Mutating a minibinder against ecotin

Target, ecotin: MRPFLLLACLATASFAAEPVKRPDDDSHWQKAYPAAAAGMKRIVIHLDAQTDEFAWKVELSVGKEMETDGVNRMGGGAKIEEKTVEGWGFNYFEAKAQGGTFSTRIGVPPGAPKVTRFVTMAGTGPVRYNSRLPLVVYVPEGLEVRYRLWKAEPETRQAKEG

Starting binder: MKLSKAEKELVMKLRRAYYDNQNGERMLEEAFNILAEKYGIPVEEVYKKADKIVKGALDTDTPEEVMEFLKKLLLEN

In silico complex, binder last:
């Protein structure tokens, strides 16, 4: 047995042997996140634990179902910001109606059927995957939140000089 | 009493450490080194109380009360 391994085990054991575990109950994050203000609702997304959460990202979309012409893309009309709970440092997102909406202008034949789709009004870029805390999003009552998971390939590829 | 920016950040590191799957160990190490320096004690003494430190940071309401708790915990013999 090498003295270095014993000393490293003792130092690591003092830090890592005492359980640095995610708390089992929800009381701490629940008390940290504020209640939704009037006209808003709080959306809570719980992520499943993954073996390598660094390989995953979450894409958030705020919007609603609406009838569309099925041809044109629609968007805008909301903004989403990332904020931090004072005193706790937990991140959350807040969406609000803001700005104009847009639509592309591809011609649609008269009488063409309408299609109900979820129209994204605001979104985030990739957000860290962390199953130890919920993703918390505050949105106006009339809006909904959807999310998509992204998983990276396990290996990187060498880029070549050009 | 008002906390410095550094003290506010220390409390948030302690509160986030068990919840941050990417940076939690680093946050805890940084926080413990800060506490050791702040109170002039060996960092090994801080590590002996790691569970009490983190539990106190999570259970206590305000960052100011967390700092008072930590002062009492770490300066008692």

All structures and binding outcomes here are computational predictions, and none has been measured.

Q: Does the binder mutation Y19I leave predicted affinity intact?

A: No, it drops far below that of the starting design, our template (the best design so far). Binder Y19, in helix 1, lies against target R22, P23, F90 and L133, and its backbone hydrogen-bonds to target N130. With isoleucine, no reliable binding arrangement emerges. A short, branched side chain probably cannot span the surface that the aromatic ring covers.

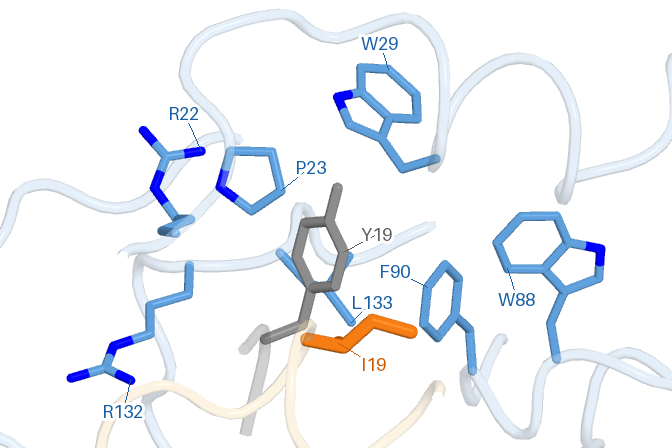
Y19I is laid onto the template's pose near target R22, P23, F90 and L133, with the old side chain gray, the new one orange and target residues blue. In every panel, a dashed line is a polar contact in that particular model; only those that persist from model to model count as bonds in the text.

Q: Is the D20E candidate predicted to bind ecotin less well than the template?

A: Yes, far less well. Binder D20 forms a salt bridge with target R128 from the loop after helix 1, and the glutamate version cannot be placed with confidence. The charge is unchanged, so the extra methylene may spoil the local geometry.

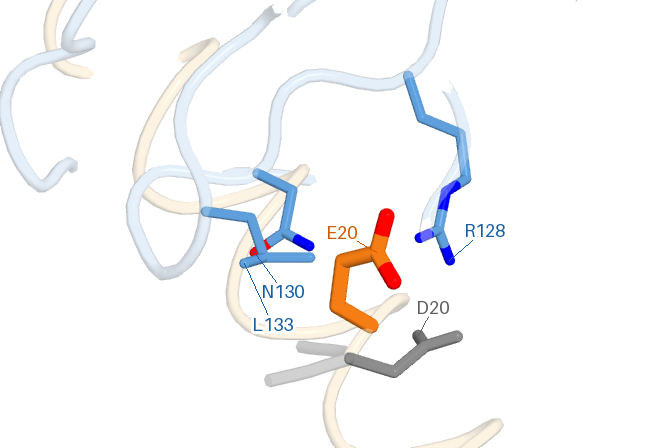
D20E is overlaid on the template's pose beside target R128, N130 and L133.

Q: In which direction does R15Q/D61S push predicted binding?

A: Steeply downward. Binder R15, in helix 1, hydrogen-bonds to the backbone of target G87 and rests against W88, while binder loop residue D61 only grazes target K31. The candidate has no dependable pose. Losing the arginine looks the likelier cause, but the two effects are not separated.

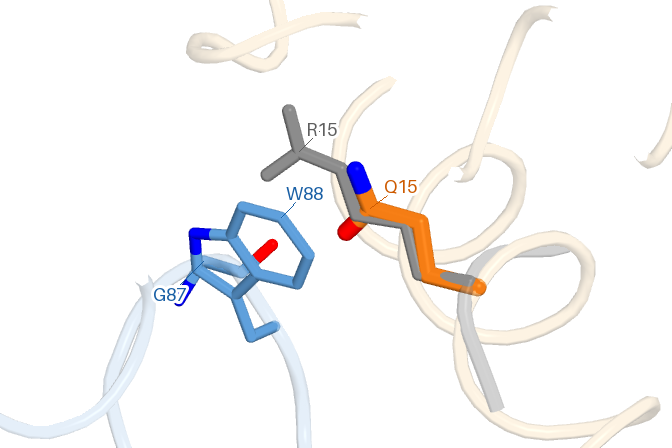
R15Q is shown with target G87 and W88.

Q: Does Q22E leave the binder's modelled affinity intact?

A: No, it actually increases. Binder loop residue Q22 sits against target F54 and R128 and hydrogen-bonds to that arginine. Glutamate keeps both contacts and makes a salt bridge, so the gain plausibly comes from adding a complementary charge at the same reach. Q22E joins the template.

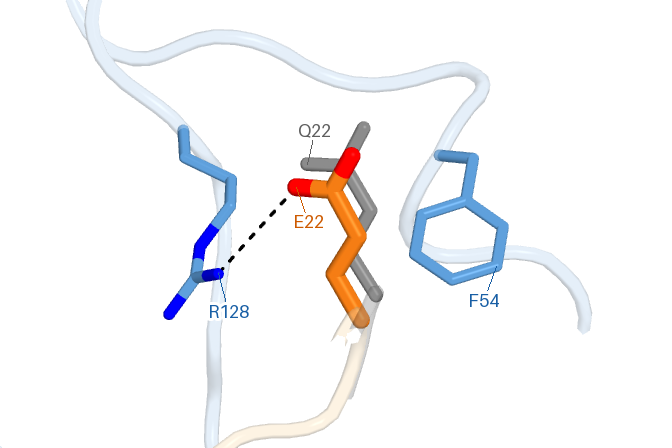
Q22E is shown with target F54 and R128.

Q: Is the E22D candidate expected to bind less well than the template?

A: Yes, less well. Aspartate still touches target F54 but loses the packing and salt bridge with R128, and a new hydrogen bond from binder N21 to that arginine does not make up the difference. The acid apparently needs glutamate's length.

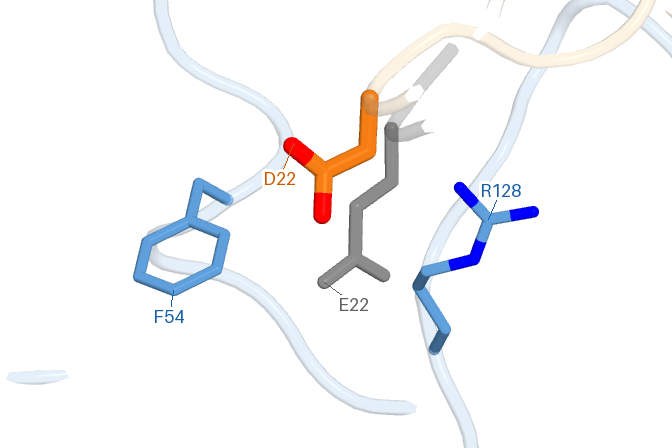
E22D appears beside target F54 and R128.

Q: In which direction does N21T/Y47F push computed binding?

A: Far downward. Binder loop residue N21 hydrogen-bonds to target E53 and the backbone of Y129 and touches N130, whereas threonine contacts only target R132. In binder helix 3, Y47 has no stable partner, and phenylalanine meets target A11. The binder shifts, and its Y18 and Y19 trade target V20 and P23 for R22 and R132. The lost hydrogen bonds may explain the drop, though either mutation could contribute.

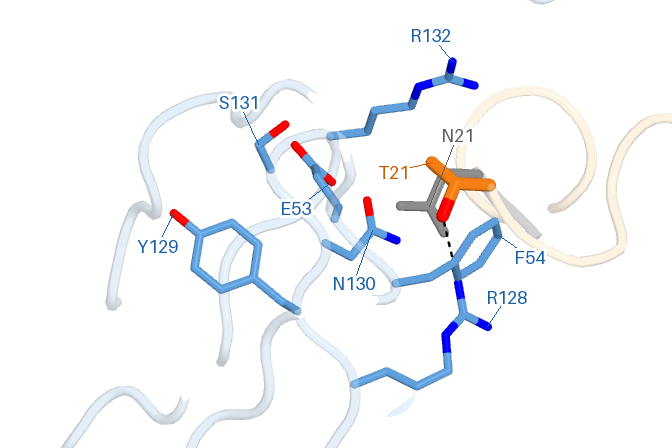
N21T is shown among target E53, Y129, N130 and R132.

Q: Does D51G leave predicted affinity intact?

A: No, it drops sharply. Binder D51, in helix 3, makes no lasting contact with ecotin. Glycine just brushes target V20, and the binder changes position. These contacts do not explain the loss, but glycine's flexibility may destabilize the helix.

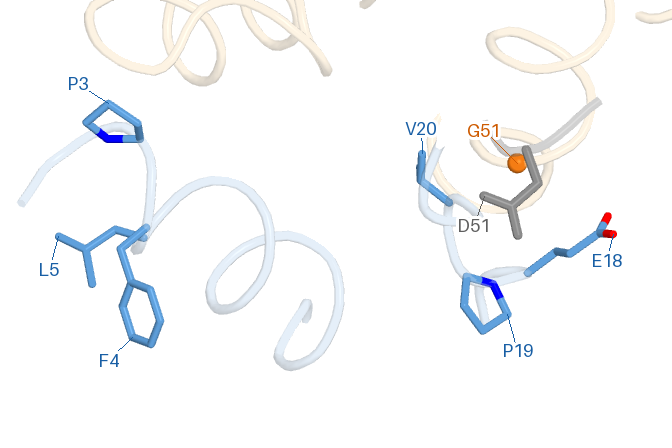
D51G is shown with target residues including E18, P19 and V20.

Q: Is the D59A/D61E candidate predicted to bind less well than the template?

A: Yes, less well. Binder D59, in helix 3, hydrogen-bonds to target H28 and, through its backbone, to K31; alanine scarcely reaches either. In this template binder D61 forms a salt bridge with target K31, which glutamate fails to keep, and the pose moves. Both mutations remove polar links to the same target helix, so either could be responsible.

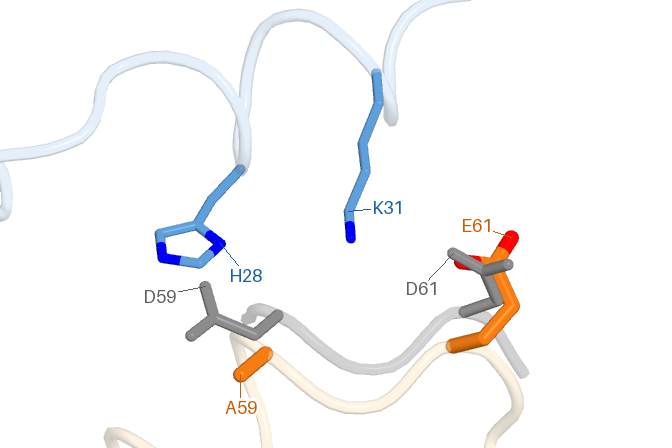
D59A/D61E is shown with target H28 and K31.

Q: In which direction does R15T/T60Q push modelled binding?

A: Strongly downward. Threonine stays against target W88 but hydrogen-bonds to the backbone of G89 instead of G87. Binder loop position 60 goes from skimming target K31 to making a backbone hydrogen bond with it.

As the binder resettles, its Y19 gains target W29 and its P63 gains target G87 and W88. However, binder M12, R16 and D59 lose their links to target G87, F90 and H28, respectively. The new contacts seem a poor exchange for the old, though neither mutation can be singled out.

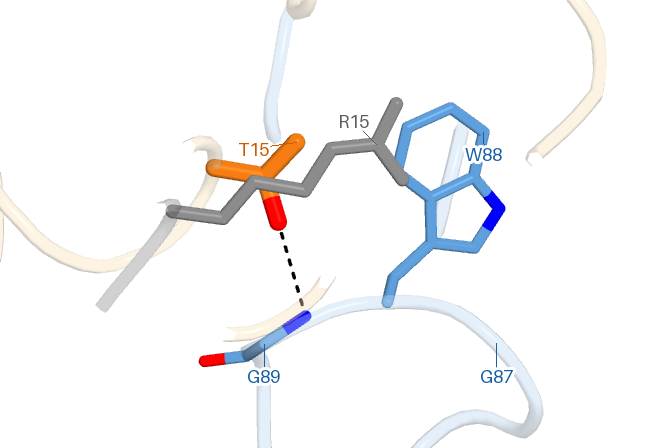
R15T is shown with target G87, W88 and G89.

Q: Does R16N/Y47R leave predicted affinity intact?

A: No, it actually rises. Binder R16, in helix 1, touches target G89 and F90 and hydrogen-bonds to the G89 backbone. Asparagine keeps the F90 contact and bonds to the backbone of target W88 instead. Neither tyrosine nor arginine at binder position 47 holds a steady contact. A compact, neutral amide may suit this stretch of backbone, but the gain belongs to the pair. Both mutations join Q22E in the template.

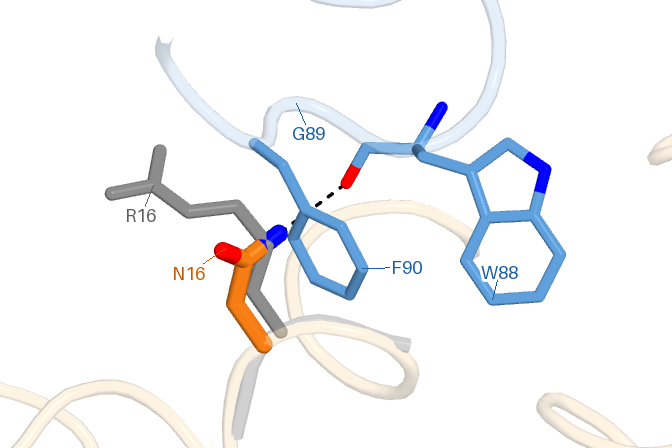
R16N is shown with target W88, G89 and F90.

Q: Is the Y19V candidate expected to bind less well than the template?

A: Yes, much less well. Valine gives up the tyrosine's packing with target P23, F90 and L133 and its backbone hydrogen bond to N130, only grazing R128 and N130. In the shifted pose, binder Y18 leaves target V20 and P23, and binder E22 no longer packs against target R128. As with isoleucine, a small branched group seems unable to replace the ring.

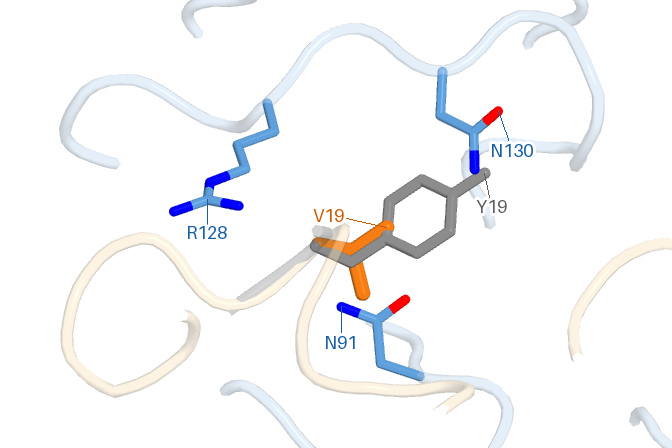
Y19V is shown near target N91, R128 and N130, with the old binder laid onto the new pose.

Q: In which direction does D51S push predicted binding?

A: Downward. Binder D51 now lightly touches target V20 and K21, and serine makes a similarly faint contact with target E18, which explains little. Both serine and glycine remove a charge and are poor helix formers, so the effect may arise within the binder.

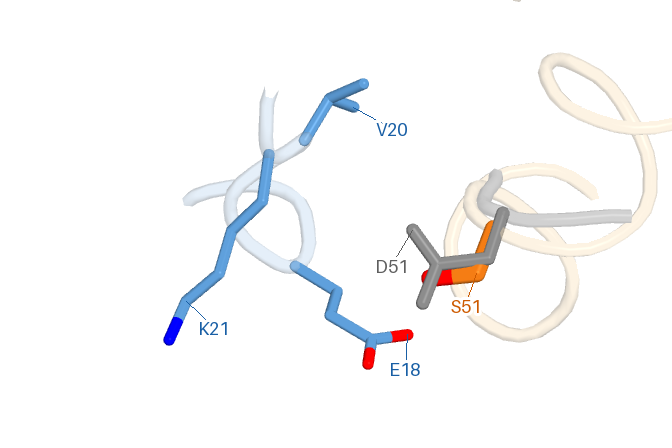
D51S is shown with target E18, V20 and K21.

Q: Does D20G/I34Y leave computed affinity intact?

A: No, it falls a long way, and no convincing complex emerges. Glycine removes the acid that pairs with target R128, while binder I34, in helix 2, has no regular target contact. The missing salt bridge and a looser loop are plausible causes, although a bulky tyrosine could also disturb the fold.

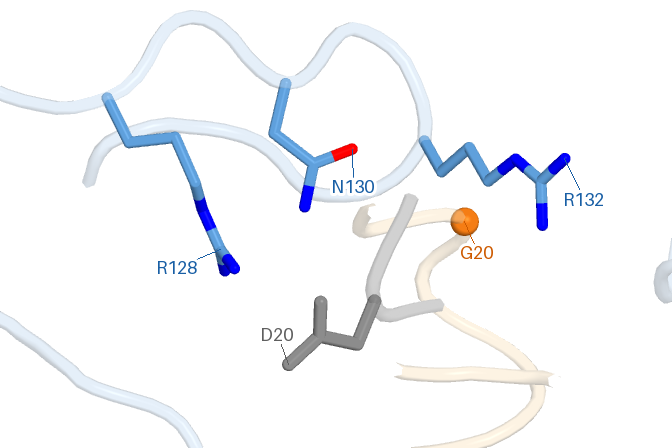
D20G is overlaid on the template's pose near target R128, N130 and R132.

Q: Is the R15V candidate predicted to bind less well than the template?

A: Yes, far less well, and its position on ecotin becomes uncertain. Valine's side chain cannot hydrogen-bond to the backbone of target G87 and offers less surface to W88. Here the arginine changes alone, supporting the inference that its reach and hydrogen-bond donors matter.

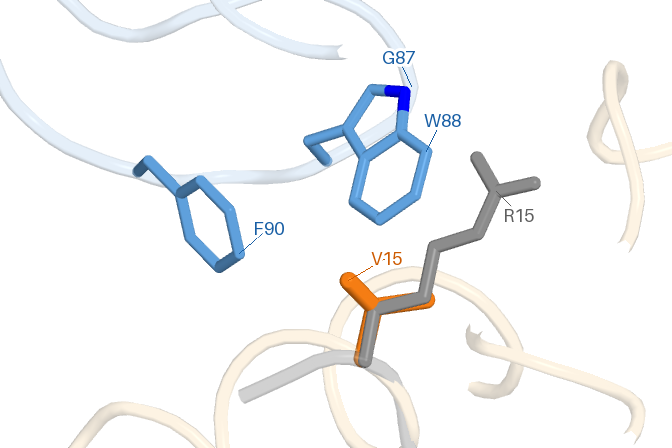
R15V is overlaid on the template's pose near target G87, W88 and F90.

Q: In which direction does L28F push modelled binding?

A: Downward. Binder L28, in helix 2, only skims target V20, and phenylalanine finds no stable partner. The binder moves, with its N16 gaining target G89 and its Y18 losing target V20. The larger ring may alter packing between the binder's helices.

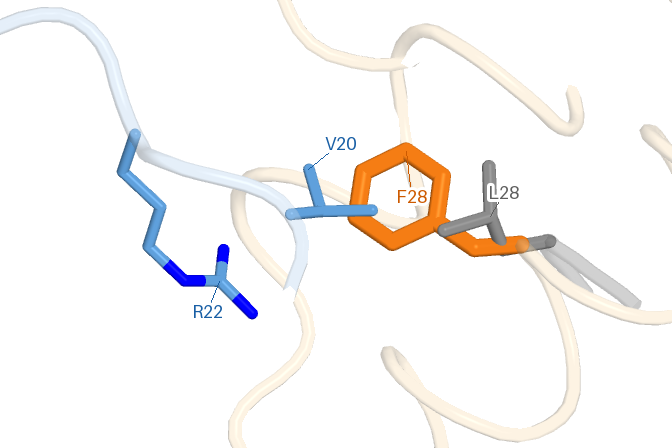
L28F is shown with target V20 and R22.

Q: Does N21P leave predicted affinity intact?

A: No, it drops. Proline stays against target N130 and R132 but loses the hydrogen bonds to E53 and the Y129 backbone. Binder Y19 adds contacts with target R22 and R132, yet this packing apparently cannot replace the polar links.

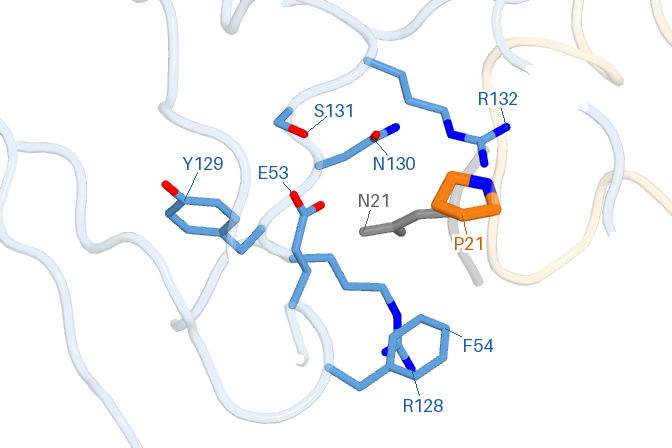
N21P appears among target E53, Y129, N130 and R132.

Q: Is the N21M candidate expected to bind less well than the template?

A: Yes, far less well, with no trustworthy pose. Methionine lacks the amide suited to target E53 and the Y129 backbone, and its length may crowd N130 and R132. Together with threonine and proline, it suggests that this site prefers a small amide.

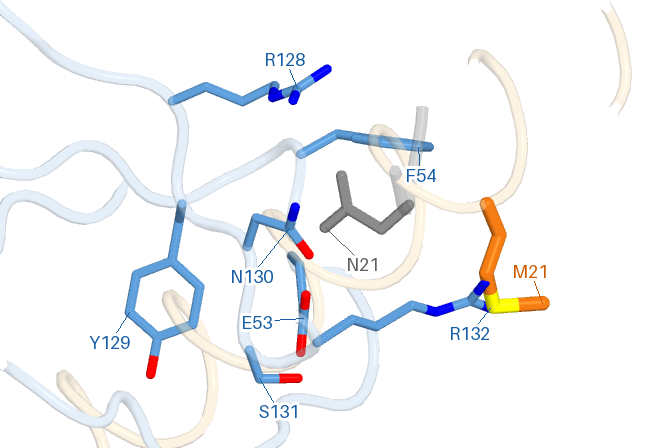
N21M is overlaid on the template's pose among target E53, Y129, N130 and R132.

The best design overall carries R16N/Q22E/Y47R and is predicted to bind far better than the start, with a confidently modelled interface.

Final binder: MKLSKAEKELVMKLRNAYYDNENGERMLEEAFNILAEKYGIPVEEVRKKADKIVKGALDTDTPEEVMEFLKKLLLEN

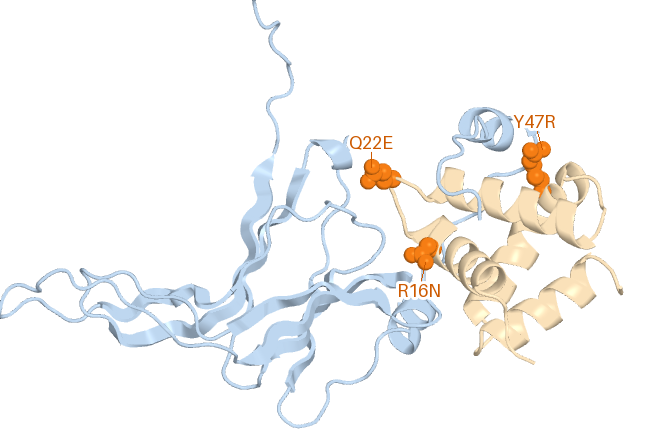
The final complex shows ecotin in pale blue and the binder in pale orange, with the R16N/Q22E/Y47R side chains as orange spheres.

The predictions favor an interface carried by binder helix 1 and the loop after it. On the helix, they favor a long arginine at 15 for target G87 and W88, and an aromatic tyrosine at 19 for target P23, F90 and L133. Asparagine at 16 is favored together with arginine at 47. Binder M12 covers target G87 to G89 and binder Y18 covers target V20 to P23, though neither is varied.

In the binder loop, length appears to count alongside chemistry: aspartate at 20 and glutamate at 22 pair with target R128, while asparagine at 21 bonds to target E53 and Y129. Farther along, binder L58 and D59 hold target H28 and K31, and keeping binder D59 and D61 together is favored.

The predictions disfavor beta-branched side chains at binder positions 15 and 19, changing the length of either acid at 20 and 22, and removing the amide at 21. They also disfavor phenylalanine at 28 and glycine or serine at 51, even though those positions hardly touch ecotin.